The starting design is a nanobody that sits across strands and loops of archaeal elongation factor 1-beta, using both its framework and its three binding loops (CDRs). All structures and binding outcomes here come from computation, not measurement.

Target sequence: MEEMMMGKVLMTVKVFPVSTEVSLDQLLEKIKGSLPDGAELHSSEKVPIAFGLSALRVNVLVPEEEKAATQVEKAITSIEDVSEIEVEMVRRT

Starting nanobody: QWQLVESGGGLVQAGGSLRLSCTASGFISDFFIVGWYRQTAGNEREWVAFITRGGRIDYADSVKGRFTISRDNAKNTVYLQMNSLKPEDTAVYYCATLISRNSDDVSWGQGTPVTVSS

The predicted pose of the binder on its target:
Amino acid sequence: MEEMMMGKVLMTVKVFPVSTEVSLDQLLEKIKGSLPDGAELHSSEKVPIAFGLSALRVNVLVPEEEKAATQVEKAITSIEDVSEIEVEMVRRT
Amino acid sequence: QWQLVESGGGLVQAGGSLRLSCTASGFISDFFIVGWYRQTAGNEREWVAFITRGGRIDYADSVKGRFTISRDNAKNTVYLQMNSLKPEDTAVYYCATLISRNSDDVSWGQGTPVTVSS
Repeated sequence: MEEMMMGKVLMTVKVFPVSTEVSLDQLLEKIKGSLPDGAELHSSEKVPIAFGLSALRVNVLVPEEEKAATQVEKAITSIEDVSEIEVEMVRRT
Repeated sequence: QWQLVESGGGLVQAGGSLRLSCTASGFISDFFIVGWYRQTAGNEREWVAFITRGGRIDYADSVKGRFTISRDNAKNTVYLQMNSLKPEDTAVYYCATLISRNSDDVSWGQGTPVTVSS
């Protein structure tokens, strides 16, 4: 017997670009294109930080699977324009 | 609770050099971003240079090629070497830090005045 579970996990990730010259709109498109199967961009916002830098805060819906969040992290950190990320929240929806 | 103390400001002739220092009460290697702003009378503070925890450095266009930021983690100190100074570099220079990626709060020093005479 298997119950039908429609569980998703919402990841909130703050994505820091390598420089002030990175286009956040282009970075967002690269993030969207890098997501593994089953993950999807839910929403995003630009967050002023300091020193002329802004970060992208992205909300990503991922499957409720053991390695889904880690796969998203690896995908985003592999983007050339990304310096660091910070996972701010992971929660069931 | 974080303290930043600037030093090294003063009066210098155009074309001259100064080195500013900023010493922190905490470990600067843990600061997400540390760097310098400056403020002229009647204007908002503007960023000048920063260095991230990961070693990324950037400069405002107005100082690129003339100013160099560096840090010495053992001394908890960040430096701004200012060369080829111009009268328009006259300002109060502030050390500033964003301690954590999760914090939006910038911590400021009290400022060190720099005057570049023509």

Numbering runs sequentially along each chain, not by an antibody scheme. The binder's Ile33, Tyr37, Trp47, Phe50 and Ala96 surround the target's Phe51. Binder Phe32 lies against target Phe16, while binder Arg53 and Arg101 form salt bridges with an acidic patch, the target's Glu84 and Glu86.

## Trial 1: Position 101

In CDR3, Arg101 touches the target's Phe16, pairs with Glu84 and Glu86, and hydrogen-bonds to Lys14 and Ile85. Is proline in its place likely to reinforce the interaction?

Yes, it likely is, and this becomes the running best. Proline loses the salt bridges and the Ile85 bond, but keeps the backbone bond to Lys14 and rests against Phe16 and Glu86. Its ring may steady the loop.

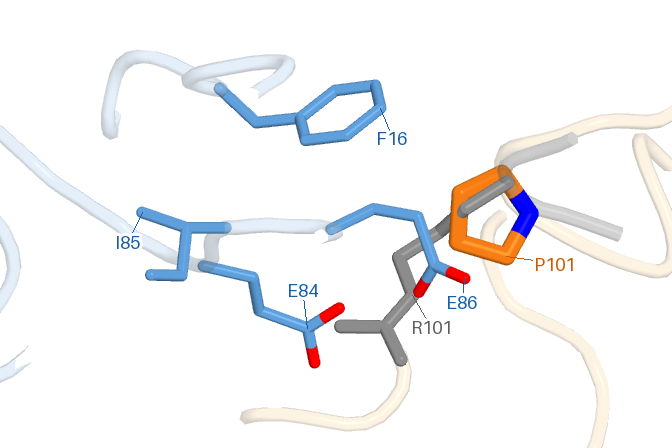
Arg101 (old, gray) and proline (new, orange), with target Phe16, Glu84, Ile85 and Glu86 (blue). Dashes in these pictures mark polar contacts in a single prediction; only those that persist from model to model count as bonds in the text.

## Trial 2: Position 35

Gly35 in CDR1 just grazes the target's Phe51. Where does valine in its place land relative to the running best?

Far below it, with no reliable binding pose predicted. A side chain here may take space that Phe51 needs.

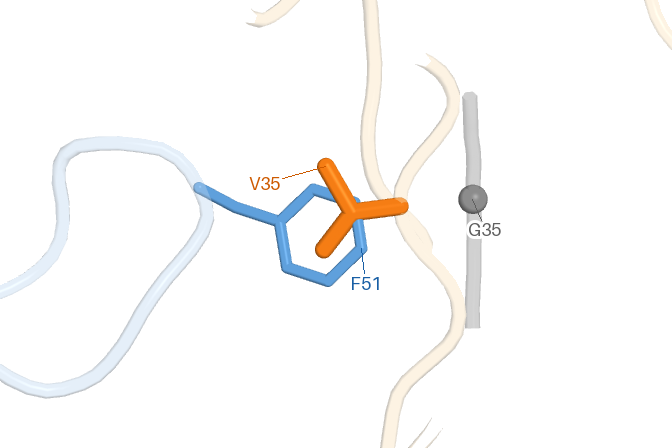
Valine in place of Gly35, overlaid on the earlier pose, with target Phe51.

## Trial 3: Position 56

Arg56 in CDR2 leans on the target's Val18. Which way does predicted affinity move with isoleucine in its place?

It stays about level. Isoleucine also touches Val18, suggesting that the positive charge is dispensable.

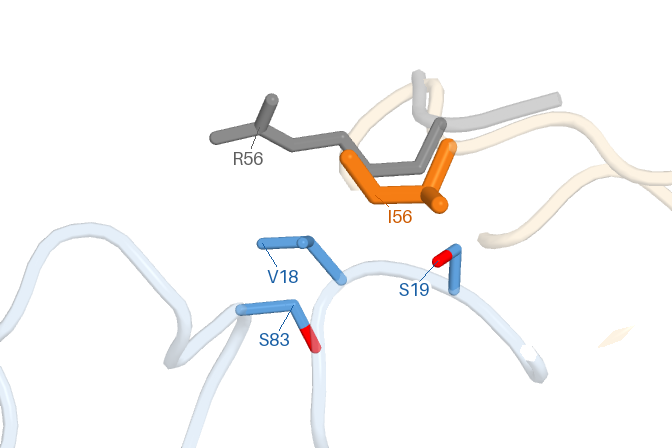
Isoleucine in place of Arg56, with target Val18, Ser19 and Ser83.

## Trial 4: Position 34

The binder's Val34 hardly reaches the target's Phe51. With isoleucine in its place, does the binder attach better?

No, it is predicted to attach about as before. The extra carbon leaves the contact just as faint.

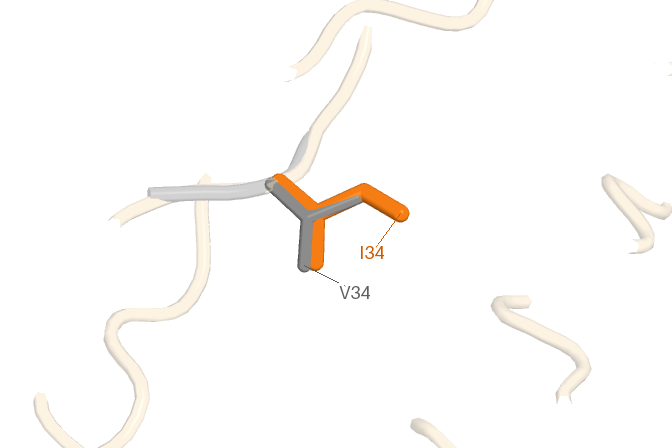
Isoleucine in place of Val34, with no target residue close enough to draw.

## Trial 5: Position 56

The binder still has Arg56 against the target's Val18. Does asparagine in its place compromise binding?

No, it is a large predicted improvement, and joins Pro101 in the running best. Asparagine keeps the Val18 contact and hydrogen-bonds to target Ser83, while binder Arg53 settles against target Glu84. The short amide probably supplies a well-placed bond that neither arginine nor isoleucine makes.

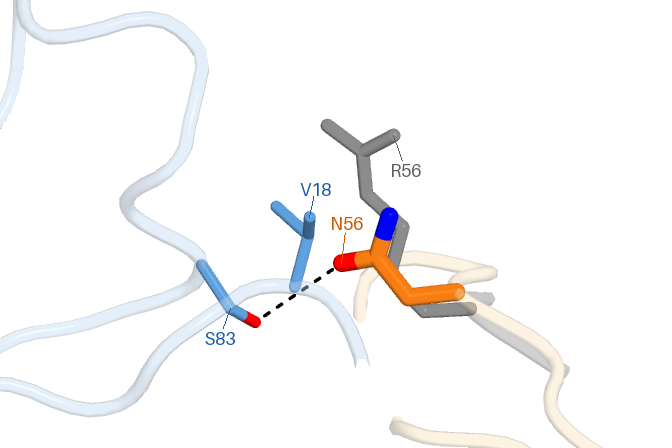
Asparagine in place of Arg56, with target Val18 and Ser83.

## Trial 6: Positions 33 and 58

Binder Ile33 touches target Phe51, and binder Asp58 hydrogen-bonds to target Thr20, near the like-charged Glu21. Are leucine in place of Ile33 and glutamate in place of Asp58 likely to reinforce the interaction?

No, they likely undermine it badly. Leucine adds a contact with target Leu53 and glutamate one with target Ser19, but binder Asn56 trades its Ser83 bond for one to the target's Val18 backbone. Binder Trp47 and Arg53 also lose some packing. Either replacement could be shifting the fit.

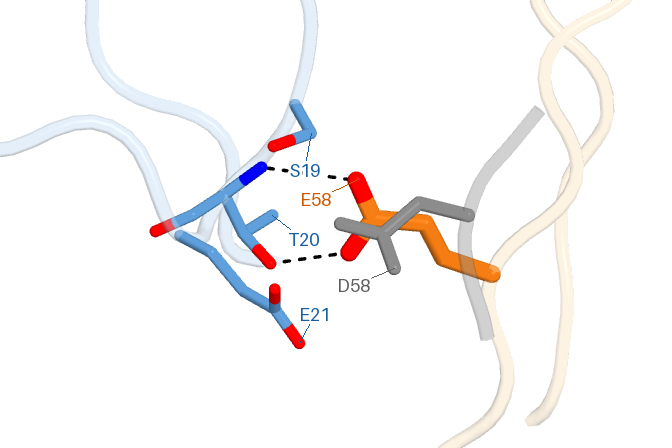
Glutamate in place of Asp58, with target Ser19, Thr20 and Glu21.

## Trial 7: Position 53

Arg53 in CDR2 lies against the target's Glu84 in a salt bridge. Where does tyrosine in its place land?

Far below the running best in predicted binding. Tyrosine only brushes Glu84, and binder Asp58 loses its packing against target Thr20. The missing charge pair is the likely cost.

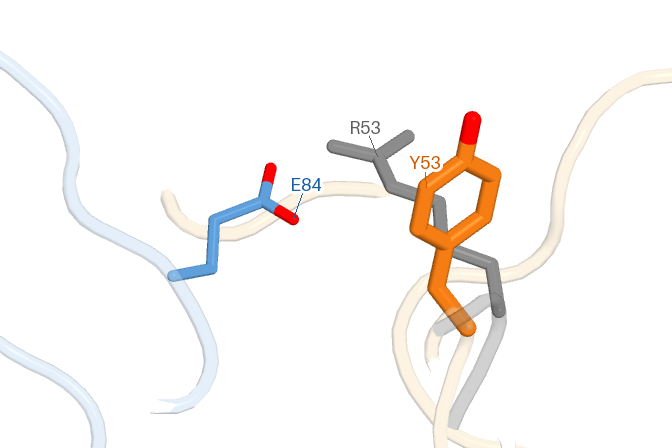
Tyrosine in place of Arg53, with target Glu84.

## Trial 8: Position 35

The binder's Gly35 makes only slight contact with target Phe51. Which way does predicted affinity move with phenylalanine in its place?

Sharply downward, and no dependable pose emerges. The added ring probably competes with Phe51 for room.

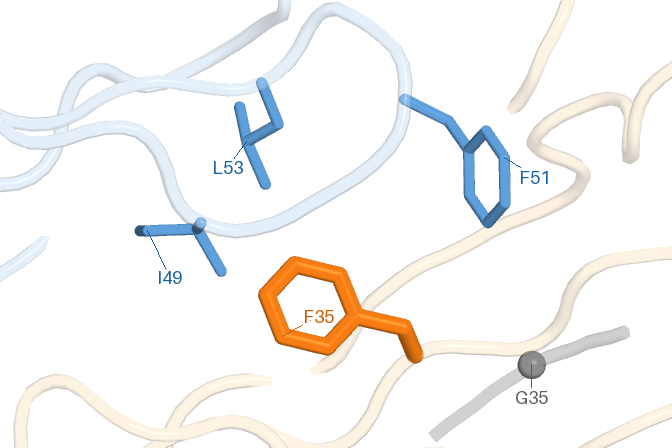
Phenylalanine in place of Gly35, with target Ile49, Phe51 and Leu53.

## Trial 9: Position 34

Binder Val34 still scarcely meets target Phe51. Now that the binder carries Asn56, does it attach better with isoleucine in place of Val34?

No, modelled attachment is about as before. The contact remains marginal, so either branched residue seems to serve.

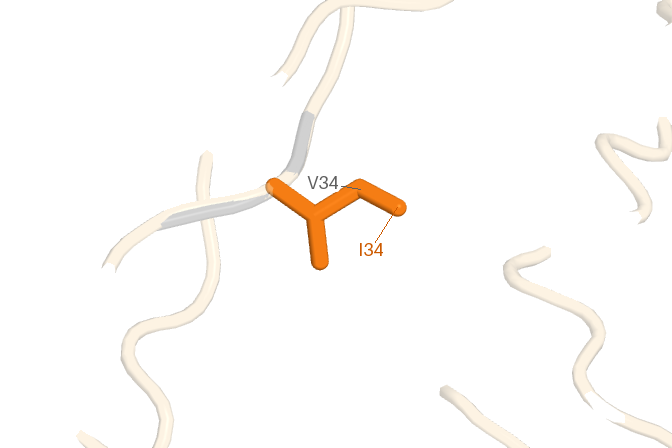
Isoleucine in place of Val34, with no target residue near enough to show.

## Trial 10: Positions 35 and 56

Binder Gly35 skims target Phe51, while binder Asn56 meets target Val18 and Ser83. Do leucine in place of Gly35 and phenylalanine in place of Asn56 compromise binding?

Yes, severely, according to the prediction, which offers no trustworthy pose. Leucine may crowd Phe51, and phenylalanine lacks the amide that bonds to Ser83, but their effects cannot be separated.

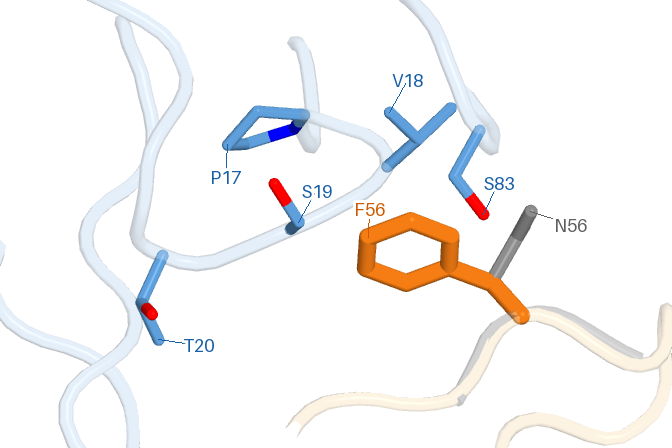
Phenylalanine in place of Asn56, overlaid on the earlier pose, with target Pro17, Val18, Ser19, Thr20 and Ser83.

## Trial 11: Position 102

Asn102 in CDR3 touches and hydrogen-bonds to the target's Glu86. Is aspartate in its place likely to reinforce the interaction?

No, it likely leaves it much as it is. Those contacts give way to a negative charge beside Glu86, which looks unfavorable, so the contacts do not explain the tie.

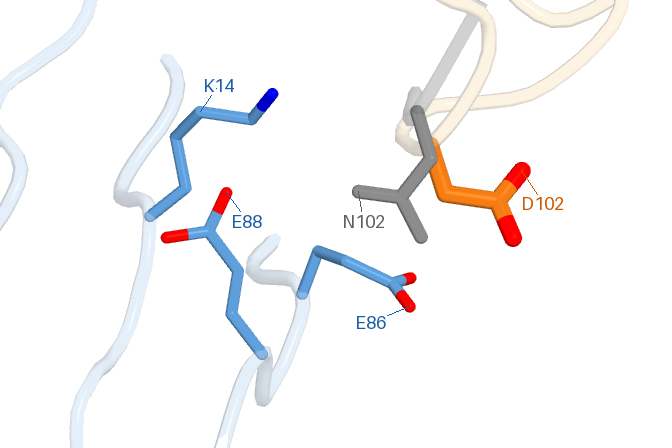
Aspartate in place of Asn102, with target Lys14, Glu86 and Glu88.

## Trial 12: Positions 35 and 97

The binder's Gly35 and Thr97 both lightly brush target Phe51. Where does the design land with proline in place of Gly35 and serine in place of Thr97?

Far below the running best, without a convincing predicted pose. Proline could crowd Phe51 or distort the binder's backbone, though serine may contribute.

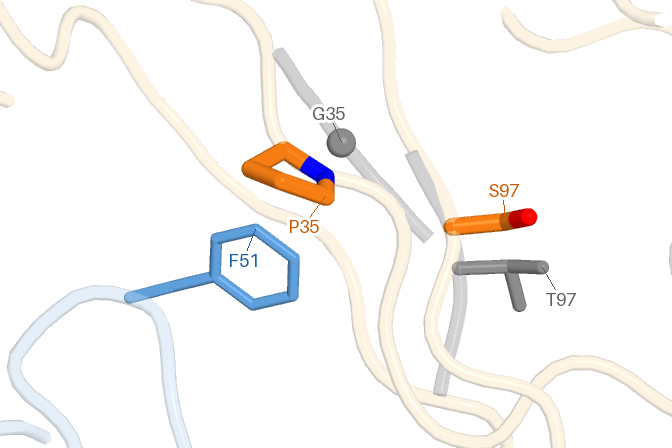
Proline in place of Gly35 and serine in place of Thr97, with target Phe51.

## Trial 13: Positions 56 and 106

Binder Asn56 engages target Val18 and Ser83, and Val106 in CDR3 grazes target Ala50. Which way does predicted affinity move with arginine in place of Asn56 and leucine in place of Val106?

Steeply downward. Leucine gains contact with target Ala50 and Phe51, but binder Ala96 loses Phe51. Arginine keeps Val18 without the Ser83 bond, and binder Arg53 fits less closely against target Glu84. Undoing the asparagine gain plausibly explains much of the drop, although leucine's share is unknown.

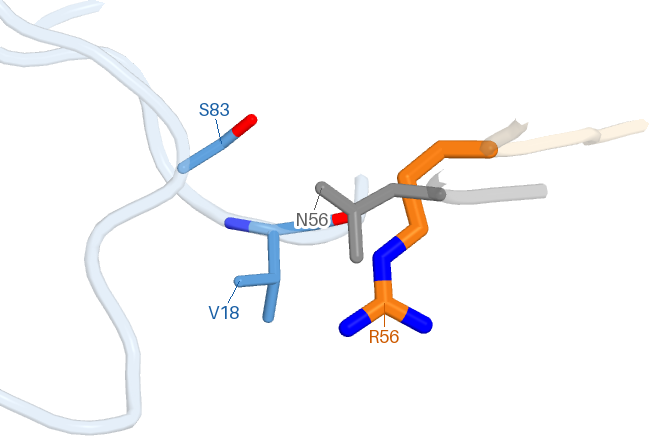
Arginine in place of Asn56, with target Val18 and Ser83.

## Trial 14: Position 35

Binder Gly35 sits just within reach of target Phe51. With tyrosine in its place, does the binder attach better?

No, it is predicted to attach far less well, and its pose is uncertain. As with phenylalanine, bulk is the likely problem.

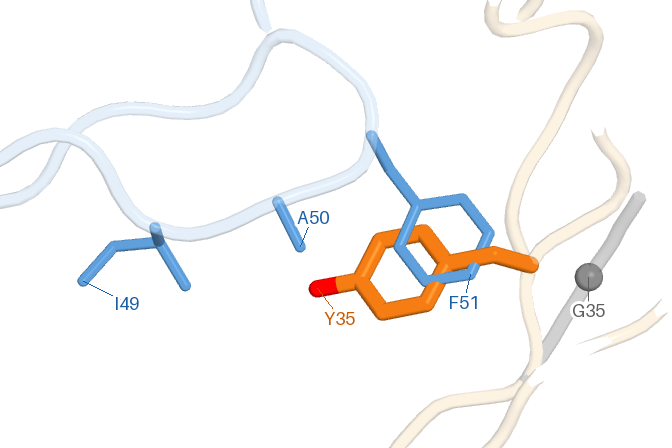
Tyrosine in place of Gly35, overlaid on the earlier pose, with target Ile49, Ala50 and Phe51.

## Trial 15: Positions 33 and 53

Binder Ile33 rests on target Phe51, and binder Arg53 pairs with target Glu84. Do leucine in place of Ile33 and lysine in place of Arg53 compromise binding?

Yes, computed binding suffers greatly. Leucine again adds target Leu53, but lysine hardly reaches Glu84, and binder Asn56 loses its bond to target Ser83. Charge without arginine's reach may be insufficient. However, both Leu33 variants lose the Ser83 bond, so leucine is also suspect.

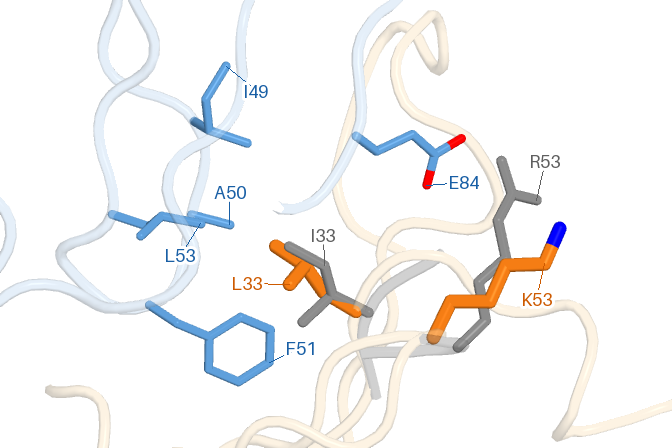
Leucine in place of Ile33 and lysine in place of Arg53, with target Ile49, Ala50, Phe51, Leu53 and Glu84.

## Trial 16: Positions 54 and 102

Gly54 in CDR2 has no consistent target contact, while binder Asn102 bonds to target Glu86. Are arginine in place of Gly54 and serine in place of Asn102 likely to reinforce the interaction?

Yes, they likely are, and both enter the running best. Arginine hydrogen-bonds to the target's Ser83 backbone and lies against Glu84. Serine bonds to Glu86 through its own backbone, and binder Phe50 loses contact with target Thr20. Another arginine by the acidic patch may help, but neither replacement is tested alone.

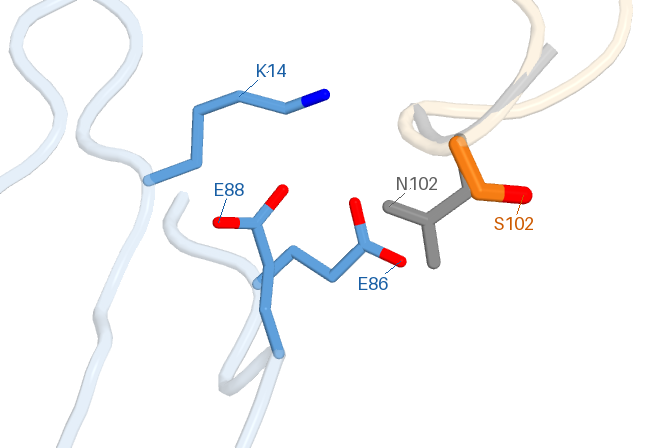
Serine in place of Asn102, with target Lys14, Glu86 and Glu88.

## Trial 17: Position 35

Binder Gly35 retains its glancing contact with target Phe51. Where does lysine in its place land?

Far below the running best, with no reliable pose predicted. Lysine probably forces both bulk and charge into a tight, oily pocket.

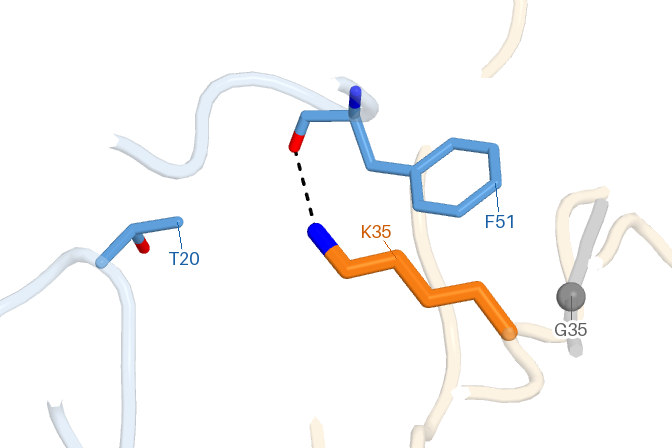
Lysine in place of Gly35, with target Thr20 and Phe51.

## What this target wants

The overall best design comes from trial 16. It carries Arg54, Asn56, Pro101 and Ser102, has a confidently modelled interface, and is predicted to bind far better than the start.

Final nanobody: QWQLVESGGGLVQAGGSLRLSCTASGFISDFFIVGWYRQTAGNEREWVAFITRRGNIDYADSVKGRFTISRDNAKNTVYLQMNSLKPEDTAVYYCATLISPSSDDVSWGQGTPVTVSS

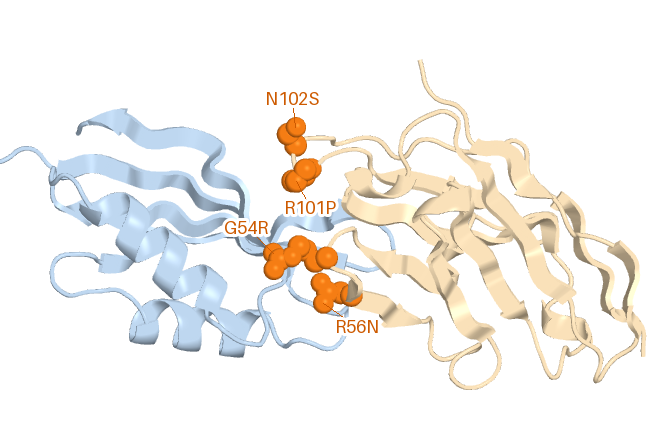
The final complex, with the target pale blue, the binder pale orange and the changed side chains as orange spheres.

The predictions favor an aromatic, hydrophobic pocket for the target's Phe51, built from binder Ile33, Tyr37, Trp47, Phe50 and Ala96, with Gly35 apparently leaving room. Beside it they favor short polar side chains: binder Asn56 for target Ser83, and binder Asp58 for target Thr20. Near the acidic patch, they favor binder Arg53 pairing with target Glu84, binder Phe32 and a rigid Pro101 against target Phe16, and the binder's Arg54 and Ser102 taken together.

On the binder, the predictions tolerate isoleucine at 34 and some variety at 102. They argue against replacing Gly35 or giving up the Arg53 salt bridge or the Asn56 hydrogen bond. Leucine at 33 or 106 and glutamate at 58 also deserve caution: tested only in combinations, they add contacts while others are lost nearby.